Biochemist: The target is RNA-free ribonuclease P from Hyperthermus butylicus: MAEARLQRLLRVYVLDTSALTDTRLRSLLGSGSLDEAVRRFAELIASVRIAYGVEVYMPPTVYEEARRFLLSNGVTVQSFEALAAWITIKPPTRHEIRIPASIVRDYVEEVRARLARGLRVAEEHVRRAFEAGGLYAAETASREARREKLGAIIRGLRERYREATRHGMLDSVEDLDAVLLALEVRGVLVSNDEGVRRFAEALGVISIDPPKFISVLQGLLRHSKTGGVAREEAHSTS

The starting antibody Fv, numbered sequentially along each chain, is: VH: EVQLLESGGGLVQPGGSLRLSCAASGFTFSDYAMSWVRQAPGKGLEWVSAISGSGGYTYYADSVKGRFTISRDNSKNTLYLQMNSLRAEDTAVYYCARGRYDSLEYYFDYWGQGTLVTVSS VL: NFMLTQPHSVSESPGKTVTISCTRSSGDIADNYVQWYQQRPGSSPTTVIYEDDQRPSGVPDRFSGSIDSSSNSASLTISGLKTEDEADYYCQSYDYSNLVVFGGGTKLTVL

The predicted pose of the binder on its target:
Amino acid sequence: MAEARLQRLLRVYVLDTSALTDTRLRSLLGSGSLDEAVRRFAELIASVRIAYGVEVYMPPTVYEEARRFLLSNGVTVQSFEALAAWITIKPPTRHEIRIPASIVRDYVEEVRARLARGLRVAEEHVRRAFEAGGLYAAETASREARREKLGAIIRGLRERYREATRHGMLDSVEDLDAVLLALEVRGVLVSNDEGVRRFAEALGVISIDPPKFISVLQGLLRHSKTGGVAREEAHSTS
Amino acid sequence: EVQLLESGGGLVQPGGSLRLSCAASGFTFSDYAMSWVRQAPGKGLEWVSAISGSGGYTYYADSVKGRFTISRDNSKNTLYLQMNSLRAEDTAVYYCARGRYDSLEYYFDYWGQGTLVTVSS
Amino acid sequence: NFMLTQPHSVSESPGKTVTISCTRSSGDIADNYVQWYQQRPGSSPTTVIYEDDQRPSGVPDRFSGSIDSSSNSASLTISGLKTEDEADYYCQSYDYSNLVVFGGGTKLTVL
């Protein structure tokens, strides 16, 4: 029982969007471009699928989000489709999935706290804008100087608001779908998003970051047995 | 009636470890965020750590990050504080305090009696 | 990080009114709620004011809280002083990073 469950956890993975957009993927796959990294990622997934039956899943919502991002950043349609061919696109069966009420309550409490933080950030920046407006009304500041000051206040508001309300939080239906799918298929969630991973782990879903995922898949291929002759893994100091 | 009862305080040497417990009764424990607040002898109050109702979210004062771990067992209505790498400045009475759901509005409507931790060679 | 500064001690006669100040070192006192706690010798703290000026059930209306933005301070006012009001009083606030800070405390003596 425990060994069989462990074996499934090593063979079933669910990707969120961050698994495909992690900036470390190019270096981890030895690639000079994102397009090349996506092709090498496709080859890696295909190889472990063929050799070990490793299954990689993605919800349709994550698929569409990842597709838009990658195509916008220089990945060719051909490279993306080569990757997608080895990924199972499956929606979570949302109506049949059960989540403990206490986890939902904690999530609601976090949302309330983050909304309150965001309101306080907005109030602080309203005060800053009011004070700045009073200063420029009393002085002969140029139109360009007033516009630059307002722009700085708005940029500060946007940055601090995002940090207060969204950073490190599960805040999209795409991220939720990835967690729900991982729960449904009893797979390992692959994500570098702290809020997504925290929510998944609260539900008992094991999660790893994309560099670890790459390492695990590469490790599986090093143990591949070819031509009926097992190759021993070479030990290295680096 | 709401009751909070701390235990597990005592004398420990610098670098040592100690685990505090807080037994809760008279309310639905899992509905409330909980905090530890300490008071060094003859000194004022200092907030130490907080935990959400489910235990999923934890918060720490900078002075204790990396050394202390807050946890809870909702099936036993018990709050915990694991204190490692203790220092002389950790010497204090440690209070268990009941907070609100909203972690941004920390006010503590019920306090335990406190348990004394002494860190001395 | 910010600090909350309180006078070390205040004293006043029974029946009179005392005000305990709590000054915030950085950031605006009005931006974050201020709480006040009473601690009698040998006892745990109890809340006497929360959210700047609200009294918990059971706290006499002679306890009141206020905010003064011009001095960047909060105040606890106790009117009709009684000998049982003799205690240490702490203000407490926070900032948007969830940092909880207590004032240094004020010993109230009722002479």
């Amino acid at each position: 029982m425990a060994e069989a469950r462990l074996q499934r956890l090593l063979r079933v993975y669910v990707l969120d969007t961050s698994a495909l957009t992690d900036t470390r993927l190019r270096s981890l796959l030895g690639s000079g471009s994102l397009d090349e990294a996506v092709r090498r990622f496709a080859e890696l997934i295909a190889s472990v699928r063929i050799a070990y039956g490793v299954e990689v899943y993605m919800p349709p919502t994550v698929y569409e989000e990842a597709r838009r991002f990658l195509l916008s950043n220089g990945v060719t349609v051909q490279s993306f489709e080569a990757l997608a061919a080895w990924i199972t696109i499956k929606p979570p069966t949302r109506h049949e999935i059960r989540i403990p009420a206490s986890i939902v309550r904690d999530y609601v409490e976090e949302v309330r706290a983050r909304l309150a933080r965001g309101l306080r950030v907005a109030e602080e920046h309203v005060r800053r804008a009011f004070e700045a407006g009073g200063l420029y009304a009393a002085e002969t500041a140029s139109r360009e100087a007033r516009r630059e000051k307002l722009g700085a206040i708005i940029r500060g508001l946007r940055e601090r608001y995002r940090e207060a309300t969204r950073h490190g939080m599960l805040d999209s239906v795409e991220d939720l779908d990835a967690v729900l799918l991982a729960l449904e298929v009893r797979g390992v969630l692959v994500s570098n998003d702290e809020g997504v991973r925290r929510f998944a782990e609260a539900l008992g879903v094991i999660s790893i970051d994309p560099p670890k995922f790459i390492s695990v898949l590469q490790g599986l291929l090093r143990h591949s047995k070819t031509g009926g002759v097992a190759r021993e893994e070479a030990h290295s100091t680096s | 009636e709401v009751q909070l009862l701390e235990s597990g305080g005592g004398l420990v040497q610098p670098g040592g470890s100690l685990r505090l417990s807080c037994a809760a009764s008279g309310f639905t424990f899992s509905d409330y965020a909980m905090s530890w607040v300490r008071q060094a002898p003859g000194k004022g109050l200092e907030w130490v750590s907080a935990i959400s109702g489910s235990g999923g979210y934890t918060y720490y004062a900078d002075s204790v990050k990396g050394r202390f771990t807050i946890s809870r067992d909702n099936s036993k209505n018990t709050l915990y504080l694991q204190m490692n790498s203790l220092r002389a400045e950790d010497t204090a009475v440690y209070y268990c305090a009941r907070g609100r759901y909203d972690s941004l509005e920390y006010y503590f409507d019920y306090w335990g009696q406190g348990t004394l931790v002494t860190v001395s060679s | 990080n910010f600090m909350l500064t309180q006078p070390h001690s205040v004293s006043e006669s029974p029946g009179k009114t005392v005000t305990i100040s709590c000054t915030r070192s950085s950031g605006d006192i009005a931006d974050n709620y201020v709480q006040w706690y009473q601690q009698r010798p040998g006892s745990s703290p109890t809340t006497v004011i929360y959210e700047d000026d609200q009294r918990p059930s059971g706290v006499p209306d002679r306890f009141s809280g206020s905010i003064d933005s011009s001095s960047n301070s909060a105040s606890l006012t106790i009117s009709g002083l009684k000998t049982e009001d003799e205690a240490d009083y702490y203000c407490q606030s926070y900032d948007y990073s969830n940092l909880v800070v207590f004032g240094g405390g004020t010993k109230l003596t009722v002479l």

Structural biologist: All the structures and binding changes here are computed predictions, not measurements.

Biochemist: Let's mark antibody residues HC or LC, for heavy or light chain, and leave target residues unprefixed. What do HC Ser52Lys, HC Tyr57Phe and LC Gly27Lys do together?

Structural biologist: The starting antibody cannot be placed reliably, so its contacts are unknown. This variant ranks far higher and becomes the incumbent, the design to build on. HC Lys52 rests against Asp106 and forms a salt bridge with Glu110, while LC Lys27 pairs with Glu163. HC Phe57 nestles among Ile103, Asp106, Arg198, Phe199 and Ala202. Matching charges and covering a partly hydrophobic patch probably help, though no single swap can take the credit.

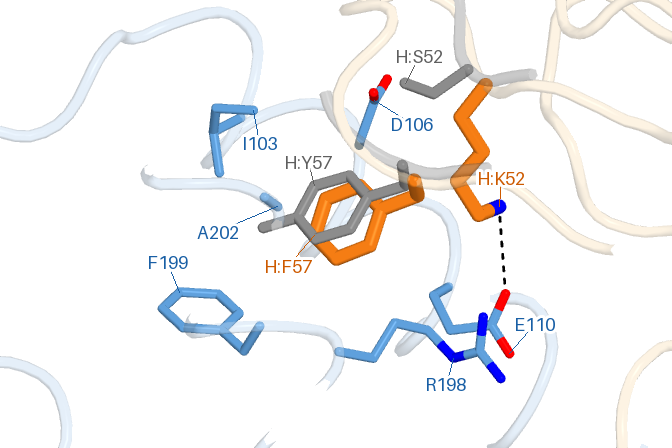
HC Tyr57Phe and HC Ser52Lys near Ile103, Asp106, Glu110 and Phe199, with old side chains gray, new ones orange and target residues blue. Here and below, any dashes link polar atoms that lie close in one sampled model; the text counts only contacts that most of the models share.

Biochemist: What about HC Glu105Asp with LC Asn98Asp?

Structural biologist: HC Glu105 has no stable contact, while LC Asn98 hydrogen-bonds to Glu110 and Arg117. The ranking hardly moves, so the incumbent stays. HC Asp105 pairs with Arg117, and LC Asp98 with Arg114 and Arg198. However, LC Asp98 also sits near the negative Glu110, and LC Lys27 loses its salt bridge, which may cancel the gains.

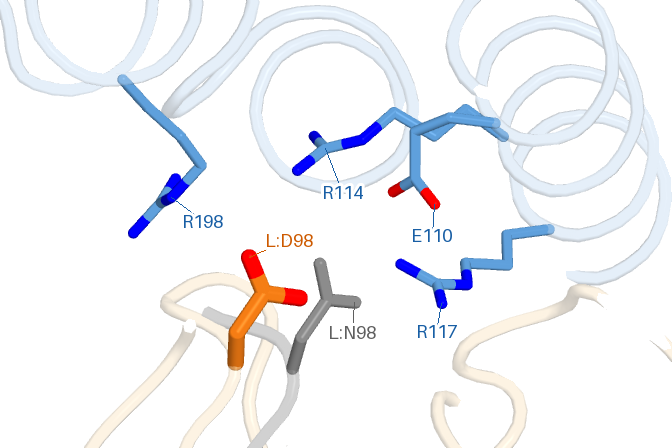
LC Asn98Asp among Glu110, Arg114, Arg117 and Arg198.

Biochemist: And HC Leu104Arg with LC Asn98Asp?

Structural biologist: The leucine only grazes Ala113, and the asparagine bonds to Glu110 and Arg117. This variant ranks about level and is set aside. HC Arg104 forms a salt bridge with Glu110 but approaches Arg114 and Arg117. LC Asp98 pairs with Arg117 and Arg198 but lies near Glu110. On this mixed surface, each new charge seems to bring both attraction and repulsion.

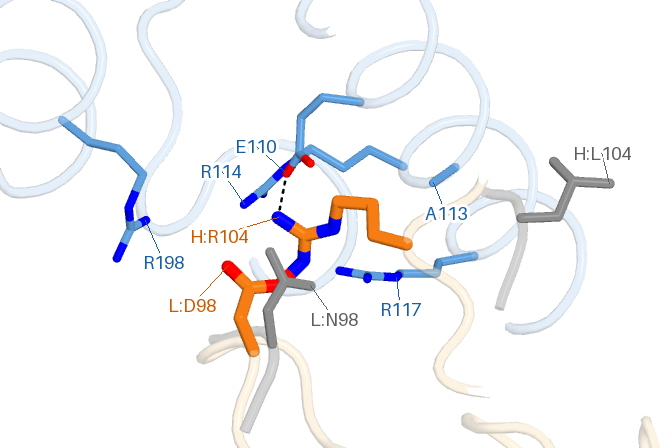
HC Leu104Arg and LC Asn98Asp with Glu110, Ala113, Arg114, Arg117 and Arg198.

Biochemist: How do LC Ala30Val and LC Asn32Gln fare?

Structural biologist: In CDR-L1, LC Ala30 makes a backbone hydrogen bond to Arg120, and LC Asn32 brushes Arg117 and Arg120. Predicted affinity is essentially unchanged, and neither swap is kept. The valine retains the backbone bond and leans on Glu124, while the glutamine stays peripheral. The extra bulk apparently adds little.

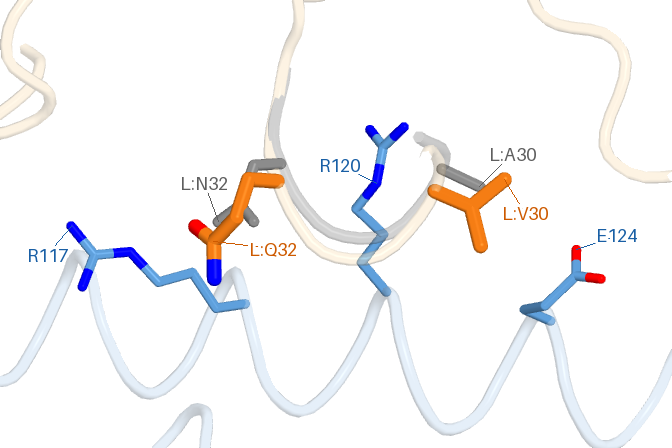
LC Ala30Val and LC Asn32Gln beside Arg117, Arg120 and Glu124.

Biochemist: What does LC Asn98Asp do alone?

Structural biologist: It replaces the neutral CDR-L3 amide that bonds to both Glu110 and Arg117. The swap is expected to reduce affinity and is dropped. The aspartate pairs with Arg114 and Arg198 but faces Glu110, and the salt bridges from LC Lys27 to Glu163 and LC Asp28 to Arg160 disappear. In this background, those costs seem to outweigh the new pairings.

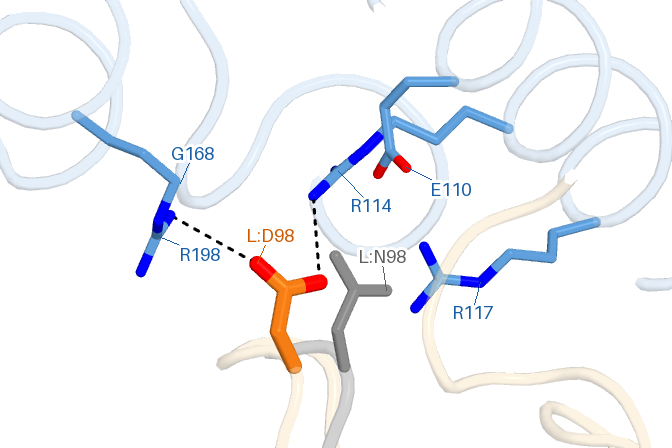
LC Asn98Asp with Glu110, Arg114, Arg117, Gly168 and Arg198.

Biochemist: Suppose HC Leu104Arg comes with HC Glu105Asp?

Structural biologist: Of these CDR-H3 residues, the leucine skims Ala113 and the glutamate has no lasting partner. The variant ranks slightly higher and is the new incumbent. HC Arg104 lies against Ala116, and HC Asp105 just reaches Arg117. Such light contacts don't clearly explain the gain.

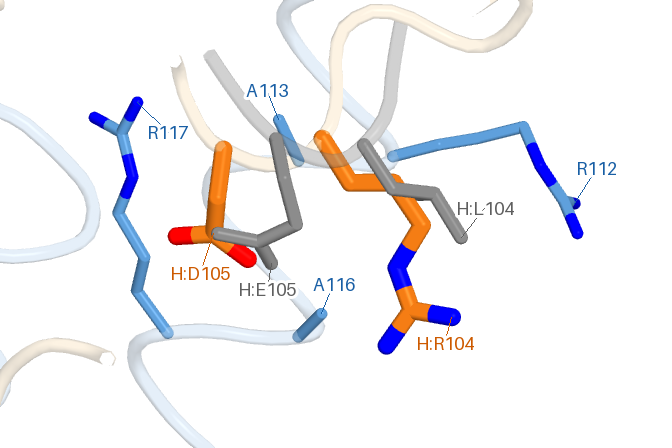
HC Leu104Arg and HC Glu105Asp near Arg112, Ala113, Ala116 and Arg117.

Biochemist: What follows from HC Ser103Val plus LC Asn98Asp?

Structural biologist: The serine lightly touches Glu109 and Ala113, and the asparagine still bonds to Glu110 and Arg117. It is roughly a tie, leaving the incumbent in place. The valine finds no stable contact, while the aspartate's attraction to Arg198 is plausibly offset by nearby Glu110.

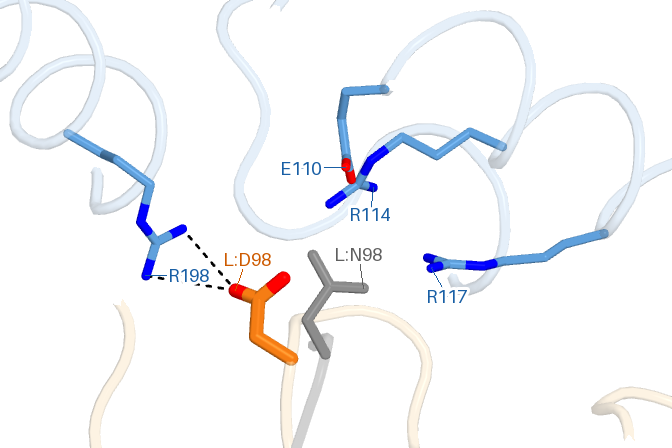
LC Asn98Asp alongside Glu110, Arg114, Arg117 and Arg198.

Biochemist: And LC Asp28Trp with LC Asn98Lys?

Structural biologist: LC Asp28 pairs with Arg128 and Arg160, though it lies near Glu124, and LC Asn98 has its bonds to Glu110 and Arg117. Expected affinity stays about the same, so neither swap carries forward. The tryptophan lies against His125, Arg128 and Arg160, while the lysine has no steady partner. New packing may simply make up for lost polar contacts.

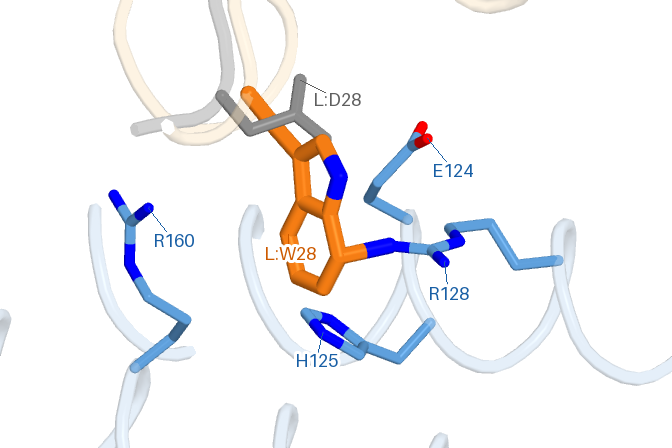
LC Asp28Trp with Glu124, His125, Arg128 and Arg160.

Biochemist: How about HC Gly99His with LC Asn98Asp?

Structural biologist: The glycine makes no consistent contact, and the asparagine again engages Glu110 and Arg117. The pair is expected to enhance affinity slightly, and both swaps join the incumbent. LC Asp98 pairs with Arg198, and its acidic neighbor is now Glu194 instead of Glu110, which gains a salt bridge from HC Arg104. HC His99 doesn't engage the target, so any contribution is probably indirect, perhaps through loop shape.

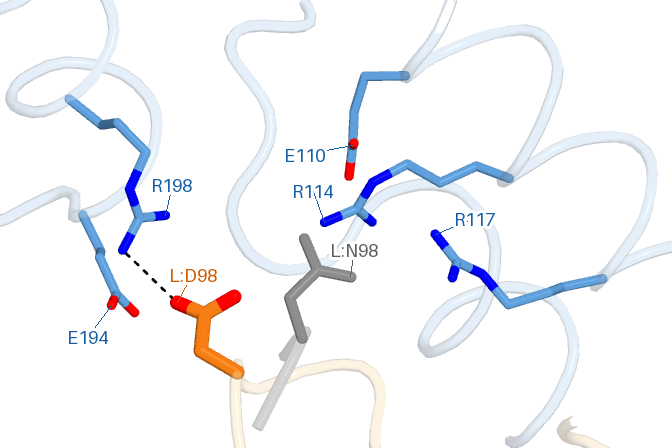
LC Asn98Asp amid Glu110, Arg114, Arg117, Glu194 and Arg198.

Biochemist: What happens with HC Asp102Gly, HC Ser103Val and LC Asp53Asn?

Structural biologist: HC Asp102 sits near the like-charged Asp106, HC Ser103 grazes Glu109, and LC Asp53 has no regular contact. The variant ranks alongside the incumbent, which stays. None of the new residues holds the target, and HC Arg104 trades Glu110 for Glu109. Any relief of repulsion appears small or offset.

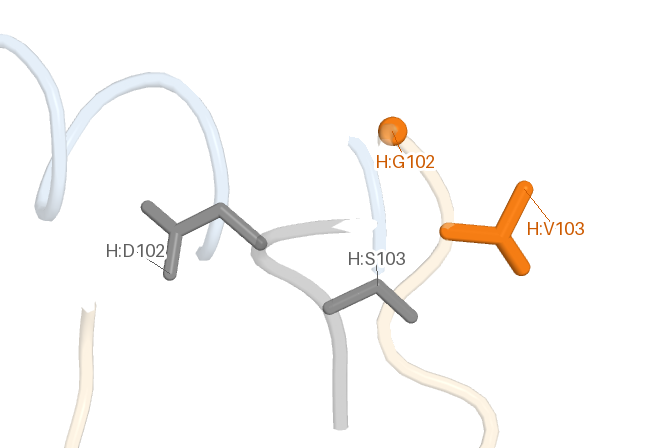
HC Asp102Gly and HC Ser103Val, with no target residue close enough to draw.

Biochemist: And if HC Tyr101Glu accompanies HC Asp102Gly and HC Ser103Val?

Structural biologist: The tyrosine lacks a stable contact, while the other two lie by Asp106 and Glu109 respectively. Again the ranking barely shifts, and the swaps are left behind. No replacement finds a target partner, suggesting that this stretch contributes little directly.

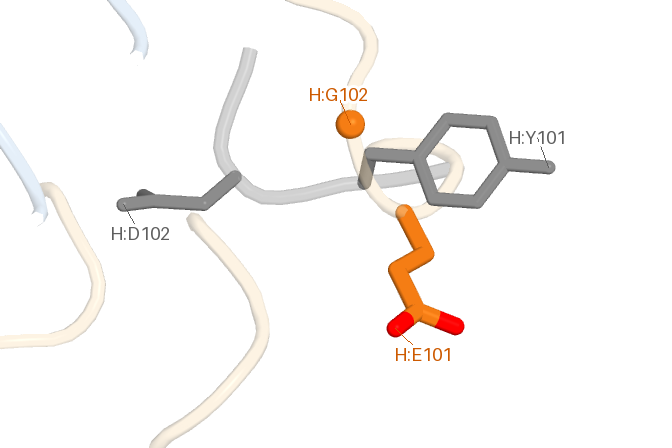
HC Asp102Gly and HC Tyr101Glu, with no target residue in drawing range.

Biochemist: What about HC Lys52Asn, HC Gly53Asn and LC Tyr96Trp?

Structural biologist: HC Lys52 pairs with Glu110, rests on Asp106 and hydrogen-bonds to its backbone. HC Gly53 brushes Asp106, and LC Tyr96 lies against Arg117, Glu163 and Ala164. This variant ranks far lower and is discarded. It can no longer be placed with confidence, so there are no new contacts to read. Losing the lysine's charge is a plausible cause, but so is added bulk at either of the other sites.

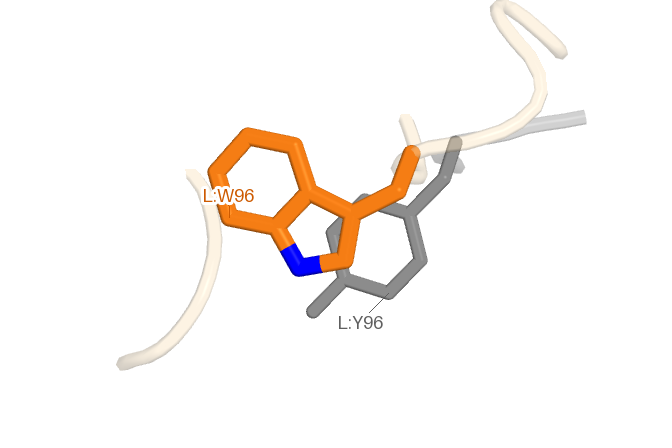
LC Tyr96Trp, with no target residue near enough to show.

Biochemist: How do HC Arg100Ser and HC Ser103Val compare?

Structural biologist: The arginine has no persistent target contact, and the serine just touches Glu109. The pair is expected to reduce affinity, so the incumbent stands. Neither replacement engages the target, while HC Asp31 loses its salt bridge to Arg105. Since the valine is tolerated in other combinations, the arginine may be supporting the loop, but no variant isolates it.

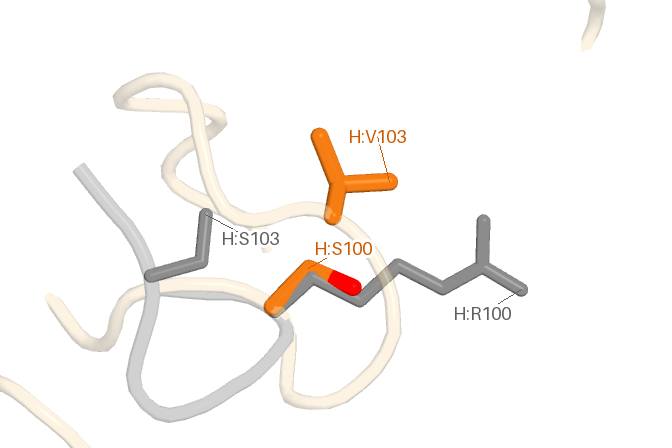
HC Ser103Val and HC Arg100Ser, with no target residue close enough to include.

Biochemist: And HC Thr58Lys?

Structural biologist: This CDR-H2 threonine makes glancing contact with Arg198. Predicted affinity holds about steady, and the swap is not adopted. The lysine makes a backbone hydrogen bond to Arg198, but threonine does that in an earlier incumbent, so the longer side chain probably offers little.

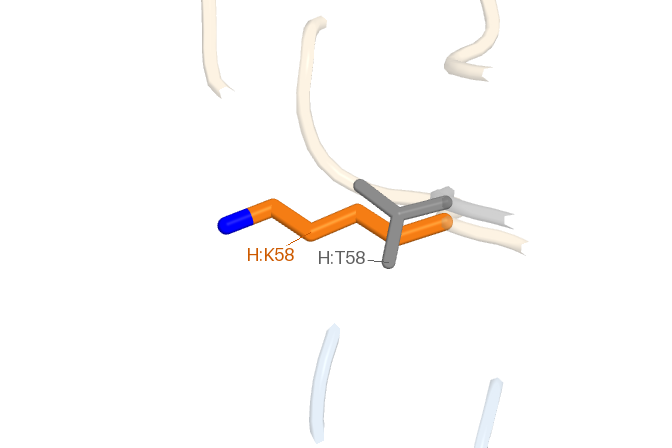
HC Thr58Lys, shown without target residues.

Biochemist: Which design ranks highest overall?

Structural biologist: The one carrying HC Ser52Lys, HC Tyr57Phe, HC Gly99His, HC Leu104Arg, HC Glu105Asp, LC Gly27Lys and LC Asn98Asp. It ranks far higher than the start, with a moderately confident predicted interface. Its sequence is: VH: EVQLLESGGGLVQPGGSLRLSCAASGFTFSDYAMSWVRQAPGKGLEWVSAIKGSGGFTYYADSVKGRFTISRDNSKNTLYLQMNSLRAEDTAVYYCARHRYDSRDYYFDYWGQGTLVTVSS VL: NFMLTQPHSVSESPGKTVTISCTRSSKDIADNYVQWYQQRPGSSPTTVIYEDDQRPSGVPDRFSGSIDSSSNSASLTISGLKTEDEADYYCQSYDYSDLVVFGGGTKLTVL

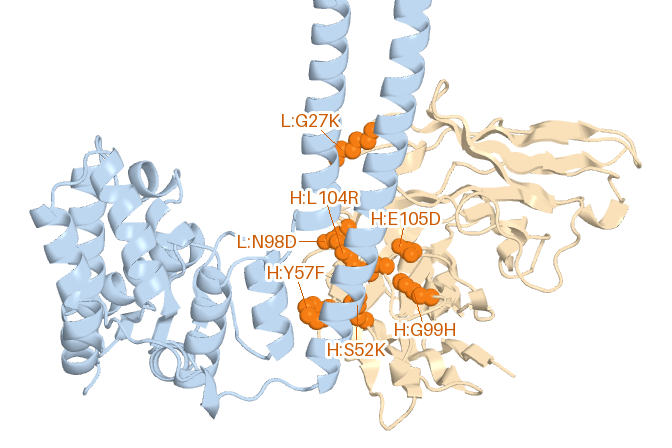
The final complex, with the target pale blue, the antibody pale orange and the changed side chains as orange spheres.

Biochemist: So what does this target want from a binder?

Structural biologist: The predictions favor charges matched locally to its helices, supported by aromatic packing. The largest gain comes jointly from lysines at HC 52 and LC 27, facing Glu110 and Glu163, and phenylalanine at HC 57, over Ile103 and Phe199. Aspartates at HC 31, HC 105, LC 28, LC 31 and LC 52 meet target arginines, while LC Tyr33, LC Tyr94 and LC Tyr96 lie against Arg120 or Arg117, although most of these roles rest on modelled contacts alone.

The predictions argue against adding a charge beside both acidic and basic residues without checking its neighbors: aspartate at LC 98 ranks lower alone and comes out ahead only in one combination. They also disfavor replacing HC Lys52 while enlarging HC Gly53 and LC Tyr96, and they suggest caution with loop residues such as HC Arg100, even where no target contact is apparent.